# Side-chain substitutions in a minibinder against a DUF5666 domain-containing protein

This site on a DUF5666 domain-containing protein from Thermodesulfobacteriota posed a mixed chemical problem. Its strands presented hydrophobic side chains, while the surrounding loops and helices were rich in glutamate. A binder had to cover the former without leaving nearby polar groups deprived of both water and partners. All structures and outcomes described here were computed with a model and remain unconfirmed by experiment.

Target sequence: MTGLFFLAALCALCPGGRPAWASGDDIRPIRTGVSVSGVVQDDYTEGLLLAADDGTVYLVITPEEVTLEEEEAFHSKNRGTRVTFMGDVYQDEEGSLSLFVKSLP

Starting minibinder, 80 residues: SLEELFGALIPMLVQILERILRRKGYSEGEVREIVRETVEAVRENPGLMRDAVEWVKREAPESILVKPFVRFYKAYEEAQ

Structure prediction before any mutation:
């Protein structure tokens, strides 16, 4: 069963618009290999957050090799300060942004 | 690509799993061992990622990490 071809056919059959389920369901890699600068947020309850100058908030995803202890140390050192990450930016269908970094700076 | 999506799921799972285990009282060493074993198992048998997603949703439904993880998993599942 080639579900991919079926989905493509459905999109082709709706020339003035997409099916509702197709318009916002895909993960969208919007930038790769970029530098993102912002302020590391004090709130760390559920994850490492970076607030860029334009108000965009990124959920920072560290590589599997980075331990929770290393991430906590990074947060403790840098909370409230401006840092720059190198990584890939993805956006989900609801507009939420994730920043997949290669390492902690 | 399918490989890119799976590769993104691993670090997301690790971050969530570490936090759940820490909250349950596991030591740093125990957390690292369980995480290592889980990642190895999921890489050996990618079908286990579905089980991991369901477990994470039960254990940490309020986590801000879970929503993007589930969205990436849905994209991965649809790409298969």
């Amino acid at each position: 069963m080639t579900g991919l071809f079926f989905l493509a056919a459905l999109c082709a059959l709706c020339p003035g618009g997409r099916p509702a389920w197709a318009s916002g369901d895909d993960i969208r890699p919007i930038r790769t290999g970029v530098s993102v600068s912002g302020v590391v947020q004090d709130d760390y309850t559920e994850g490492l957050l970076l607030a860029a100058d334009d108000g965009t908030v990124y959920l920072v995803i560290t590589p599997e090799e980075v331990t929770l202890e290393e991430e906590e140390a990074f947060h403790s050192k840098n909370r409230g300060t401006r840092v720059t990450f190198m990584g890939d930016v993805y956006q989900d269908e609801e507009g939420s942004l994730s920043l997949f970094v290669k390492s902690l700076p | 690509s399918l490989e890119e999506l799976f590769g993104a799921l691993i670090p997301m799972l690790v971050q969530i799993l570490e936090r759940i285990l820490r909250r349950k009282g596991y030591s740093e060493g125990e957390v690292r061992e369980i995480v290592r074993e889980t990642v190895e198992a999921v890489r050996e048998n990618p079908g286990l990622m579905r089980d991991a997603v369901e477990w994470v949703k039960r254990e940490a439904p309020e986590s801000i990490l879970v929503k993007p993880f589930v969205r990436f998993y849905k994209a991965y599942e649809e790409a298969q």

The binder engaged the target mainly through helices 1 and 4. Each step was made on, and compared with, the template, meaning the best design up to that point.

## Step 1: Q15S and R19I

Together, Q15S and R19I in helix 1 were predicted to be severely damaging. Binder Gln15 had hydrogen-bonded to target Thr62, Glu71 and the Val60 backbone, while binder Arg19 had bonded to target Tyr44 and formed a salt bridge with Glu71. The variant could not be placed reliably. Serine probably lacked the reach and isoleucine the polarity, although their effects were not separated.

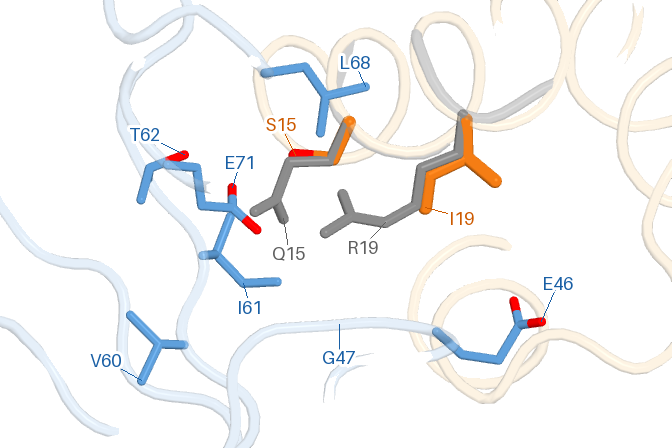
Q15S and R19I on the template's pose, with old side chains gray, new ones orange, and target residues including Val60, Thr62 and Glu71 blue. The close-ups each come from a single predicted structure, whose polar contacts are dashed; only those that persist from model to model count as bonds in the text.

## Step 2: Q15L

The Q15L variant was expected to be a weaker binder, and its position on the target was uncertain. Leucine approximates glutamine in size, but its side chain cannot form hydrogen bonds, suggesting that packing against target Ile61 was insufficient here.

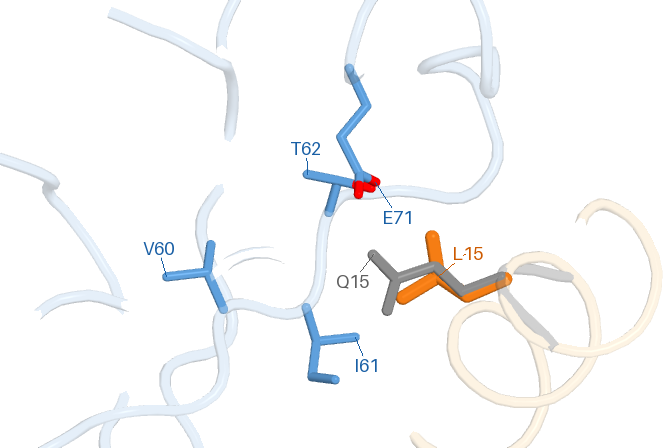
Q15L on the template's pose, beside target Val60, Ile61, Thr62 and Glu71.

## Step 3: K67M

In helix 4, K67M was predicted to destabilize the complex greatly. Binder Lys67 had formed a salt bridge with target Glu94, and methionine kept a long side chain while removing the charge. Positive charge may have helped near this acidic loop, but with no dependable model of the variant, the bridge itself could not be held responsible.

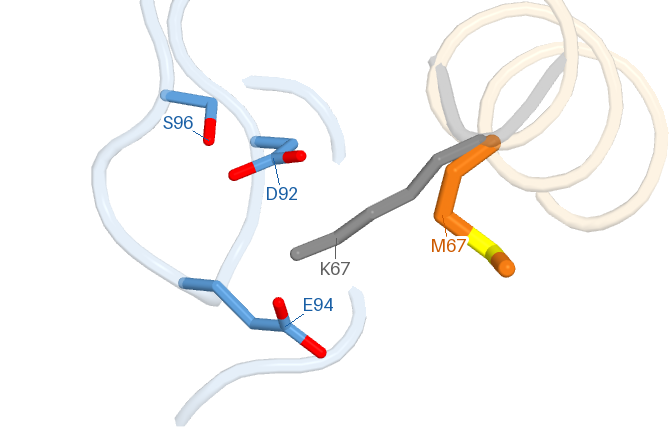
K67M on the template's pose, near target Asp92, Glu94 and Ser96.

## Step 4: R19K

A much weaker binder was expected from R19K, for which no clear binding mode emerged. Since the charge was preserved, the position probably depended on arginine's longer reach and branched guanidinium group, which had engaged target Tyr44 and Glu71 together.

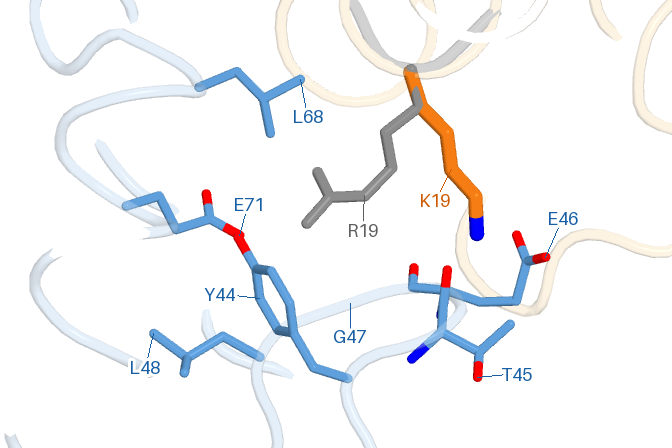
R19K on the template's pose, near target Tyr44, Leu68 and Glu71.

## Step 5: S63N

The loop substitution S63N was predicted to be highly damaging. Binder Ser63 had only grazed target Glu46, and the variant had no reliable placement. So marginal a contact did not explain the loss.

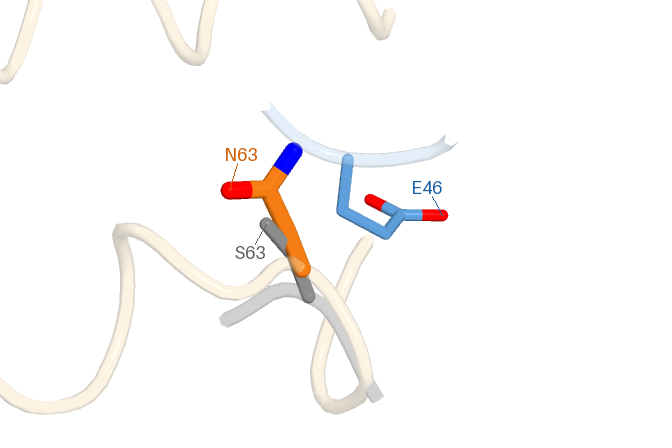
S63N on the template's pose, beside target Glu46.

## Step 6: A8I

In helix 1, A8I was predicted to be tolerated, with essentially no change. Binder Ala8 had rested against target Phe100, and the larger isoleucine also reached Tyr90. Elsewhere, binder Lys67 lost its salt bridge to target Glu94. The extra hydrophobic contact brought no net benefit, and the starting design remained the template.

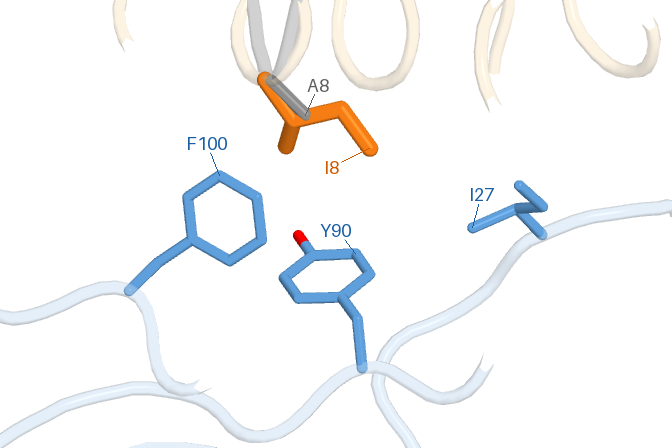
A8I with the old binder laid onto the new pose, near target Ile27, Tyr90 and Phe100.

## Step 7: R19K and P68I

Combining R19K with P68I was predicted to destabilize the complex severely, and the binding geometry was left unresolved. Binder Pro68, in helix 4, had lightly brushed target Leu59 and Ser98. Isoleucine there did not rescue the replacement of binder Arg19, already costly alone, and its own effect remained unclear.

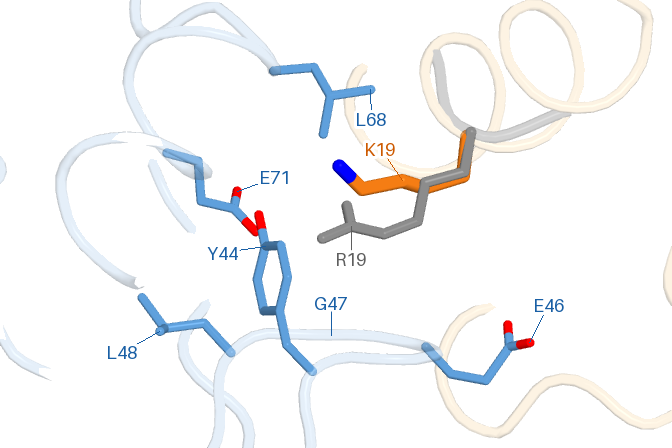
R19K from the paired variant on the template's pose, near target Tyr44, Leu68 and Glu71.

## Step 8: P68R

P68R was predicted to be highly advantageous, and the variant became the template. Where proline had scarcely reached the target, binder Arg68 lay against target Leu59 and hydrogen-bonded to Ser98 and the Leu97 backbone. Its aliphatic stem and polar tip apparently suited this mixed strand surface.

Binder Met12 also gained contact with target Ile61, and binder Ile64 a backbone hydrogen bond to target Glu46. Binder Leu65 left target Leu59, and the salt bridges from binder Lys67 and Arg71 to target Glu94 and Glu93, respectively, disappeared, suggesting that neither was essential.

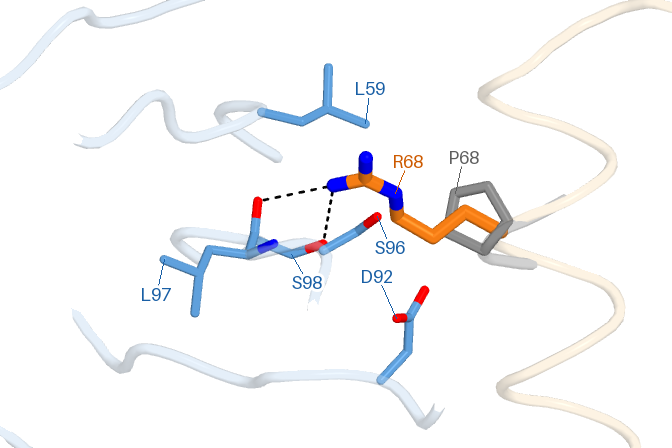
P68R with the old binder laid onto the new pose, near target Leu59, Leu97 and Ser98.

## Step 9: R43G

With R43G in helix 2, the design was expected to be a weaker binder. Binder Arg43 had formed a salt bridge with target Glu64, whereas glycine made no persistent contact. Both the missing charge and glycine's poor helix propensity may have contributed.

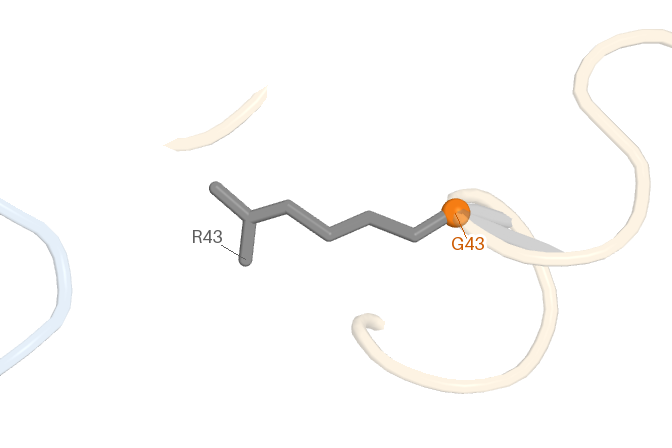
R43G with the old binder laid onto the new pose and no target residue close enough to draw.

## Step 10: L5A and P11R

The helix 1 pair L5A and P11R was predicted to stabilize the complex, and both were carried forward. Binder position 5 touched target Ile27 before and after. Binder Pro11 had packed against target Ile61, Pro63 and Phe100; arginine retained Phe100 and hydrogen-bonded to the backbones of Ile61, Thr62 and Val101.

The binder shifted, giving up some packing by its Met12, Val14 and Phe72. Satisfying the target's backbone carbonyls plausibly outweighed this, although neither substitution was tested alone.

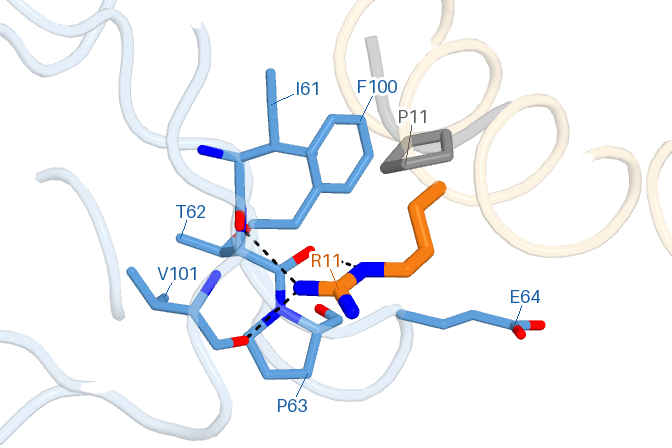
P11R among target Ile61, Thr62, Phe100 and Val101.

## Step 11: R22F and I34L

R22F and I34L were jointly predicted to be very damaging. In helix 1, binder Phe22 preserved arginine's contact with target Leu68 but forfeited its salt bridges to Glu69 and Glu72. Binder position 34, in helix 2, made no lasting target contact in either form. Lost charge pairing was the likelier cause, though an effect of I34L on the fold could not be excluded.

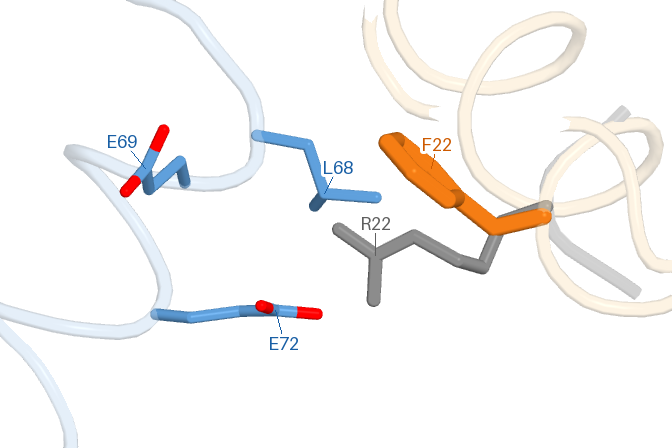
R22F beside target Leu68, Glu69 and Glu72.

## Step 12: E18R

The charge reversal E18R, in helix 1, was expected to give a stronger binder and entered the template. Binder Glu18 had packed against target Leu68 and bonded to its backbone. Arginine kept the packing but bonded instead to the backbones of target Glu64 and Val66. A cationic hydrogen-bond donor probably suited this acidic loop better.

Binder Ile10 also gained contact with target Glu64, and binder Arg19 exchanged packing against target Leu68 for a bond to the Thr45 backbone. Binder Gln15 lost its bond to target Glu71.

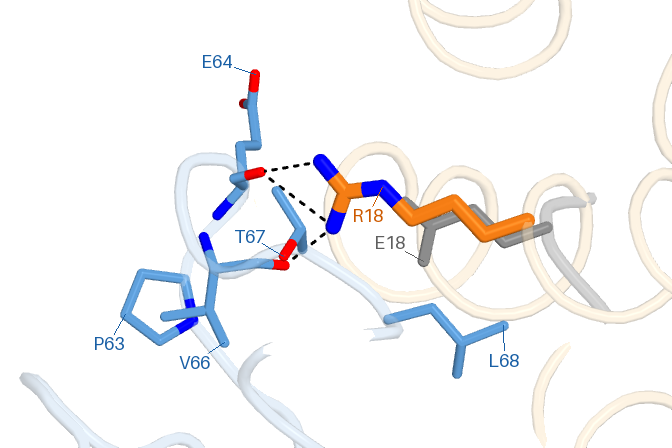
E18R beside target Glu64, Val66 and Leu68.

## Step 13: R18Y

R18Y was predicted to destabilize the complex markedly. Binder Tyr18 lay against target Thr67 and Leu68 without arginine's backbone hydrogen bonds, and other losses included the salt bridge from binder Arg22 to target Glu69. Aromatic packing seemed a poor replacement for a charged donor.

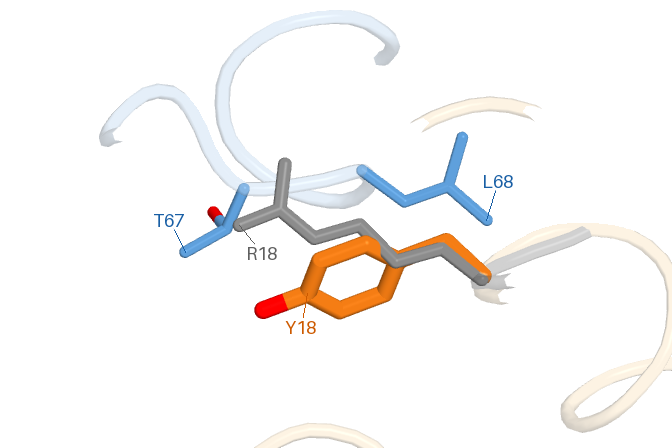
R18Y with the old binder laid onto the new pose, near target Thr67 and Leu68.

## Step 14: R11A and E78A

Introducing R11A with E78A was expected to yield a weaker binder. Binder Ala11 lost the bonds to the target backbone and only skimmed Ile61, Thr62 and Phe100. In helix 4, binder Ala78 lost glutamate's salt bridge to the target's own Arg18. Either truncation could have accounted for the decline.

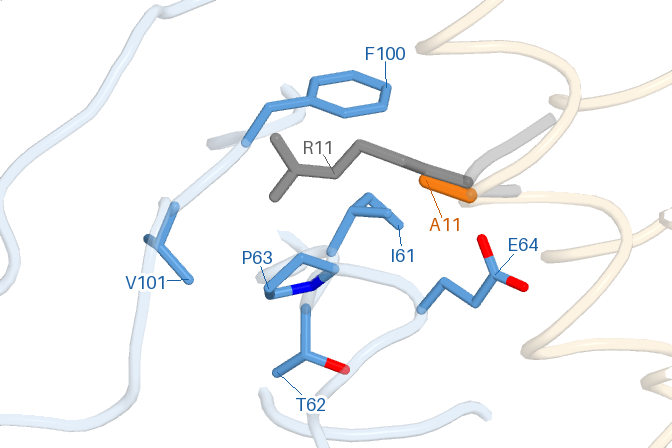
R11A among target Ile61, Thr62, Phe100 and Val101.

## Step 15: V39I and F72R

The combination of V39I and F72R was predicted to be strongly damaging. Binder position 39, in helix 2, stayed in marginal contact with target Glu64. In helix 4, binder Phe72 had packed against target Ile27 and Tyr90; arginine kept Tyr90 and bonded to the Asp26 backbone but lost Ile27. Binder Arg68 also lost its bond to target Ser98. This patch appeared to prefer a hydrophobic ring, although V39I may have contributed.

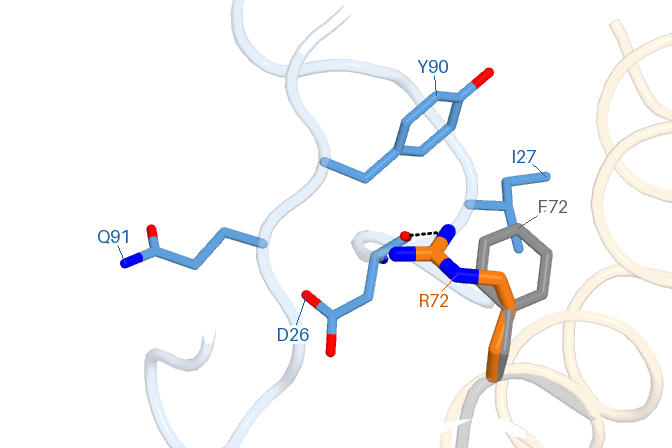
F72R with the old binder laid onto the new pose, near target Asp26, Ile27 and Tyr90.

## Step 16: I10Y and F72S

A far weaker binder was expected from I10Y with F72S. Binder Ile10, in helix 1, had contacted target Glu64, and binder Phe72 had covered target Ile27 and Tyr90. No trustworthy arrangement was obtained for the variant. Serine may have uncovered the hydrophobic patch, or tyrosine may have crowded the loop.

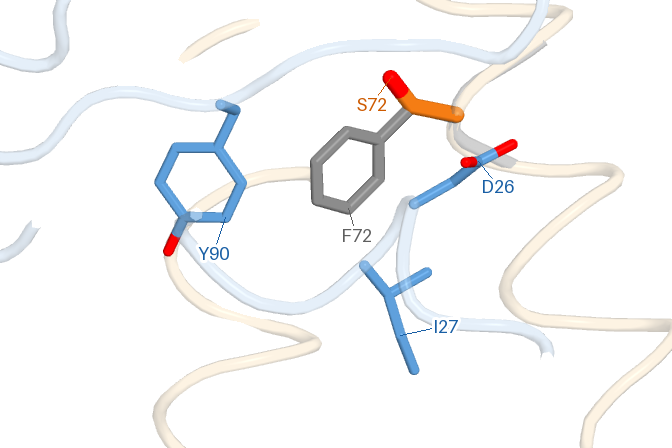
F72S on the template's pose, near target Asp26, Ile27 and Tyr90.

## Step 17: R18K

R18K was predicted to be tolerated without clear gain, so the template kept arginine. Binder Lys18 reproduced the bonds to the target's Glu64 and Val66 backbones and the packing against Leu68. Unlike position 19, this position apparently accepted either long cation.

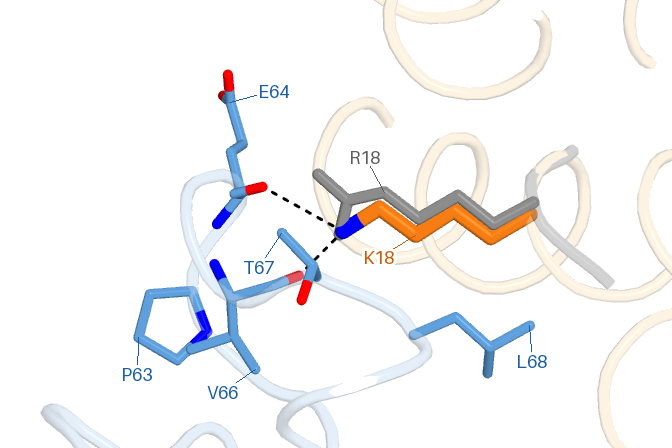
R18K beside target Glu64, Val66 and Leu68.

## The final design and the preferences of the site

The best design carried L5A, P11R, E18R and P68R. Its interface was modelled with confidence, and it was expected to be a much stronger binder than the starting design.

Final sequence: SLEEAFGALIRMLVQILRRILRRKGYSEGEVREIVRETVEAVRENPGLMRDAVEWVKREAPESILVKRFVRFYKAYEEAQ

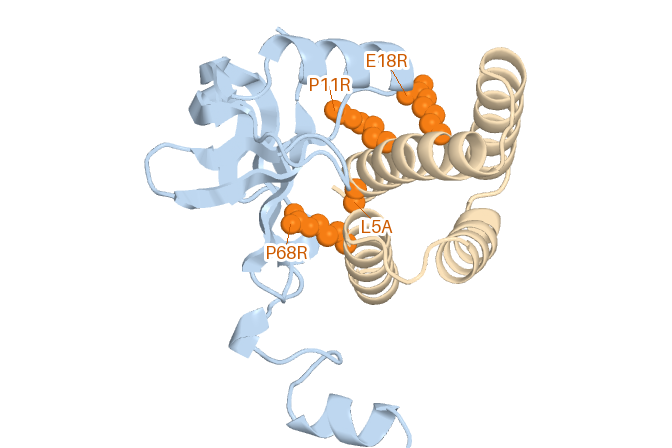
The whole final complex, with the target pale blue, the binder pale orange and side chains that differ from the start as orange spheres.

The predictions favored long, positively charged hydrogen-bond donors that reached the target's backbone as well as its carboxylates. On binder helix 1, this meant arginine or lysine at position 18, arginine specifically at 19 and, on evidence from paired substitutions, arginine at 11 and 22, with polar Gln15 among them. Binder Arg43 supplied a partner for target Glu64. On helix 4, the predictions favored Arg68 against the target's strands and, again from paired substitutions, Phe72 over target Ile27 and Tyr90.

Binder position 8 accepted alanine or isoleucine beside target Phe100, whereas S63N and K67M were disfavored for less certain reasons. In general, the predictions argued against shortening the donors, exchanging them for hydrophobic side chains, or placing polar residues over the target's Ile27 and Tyr90 patch.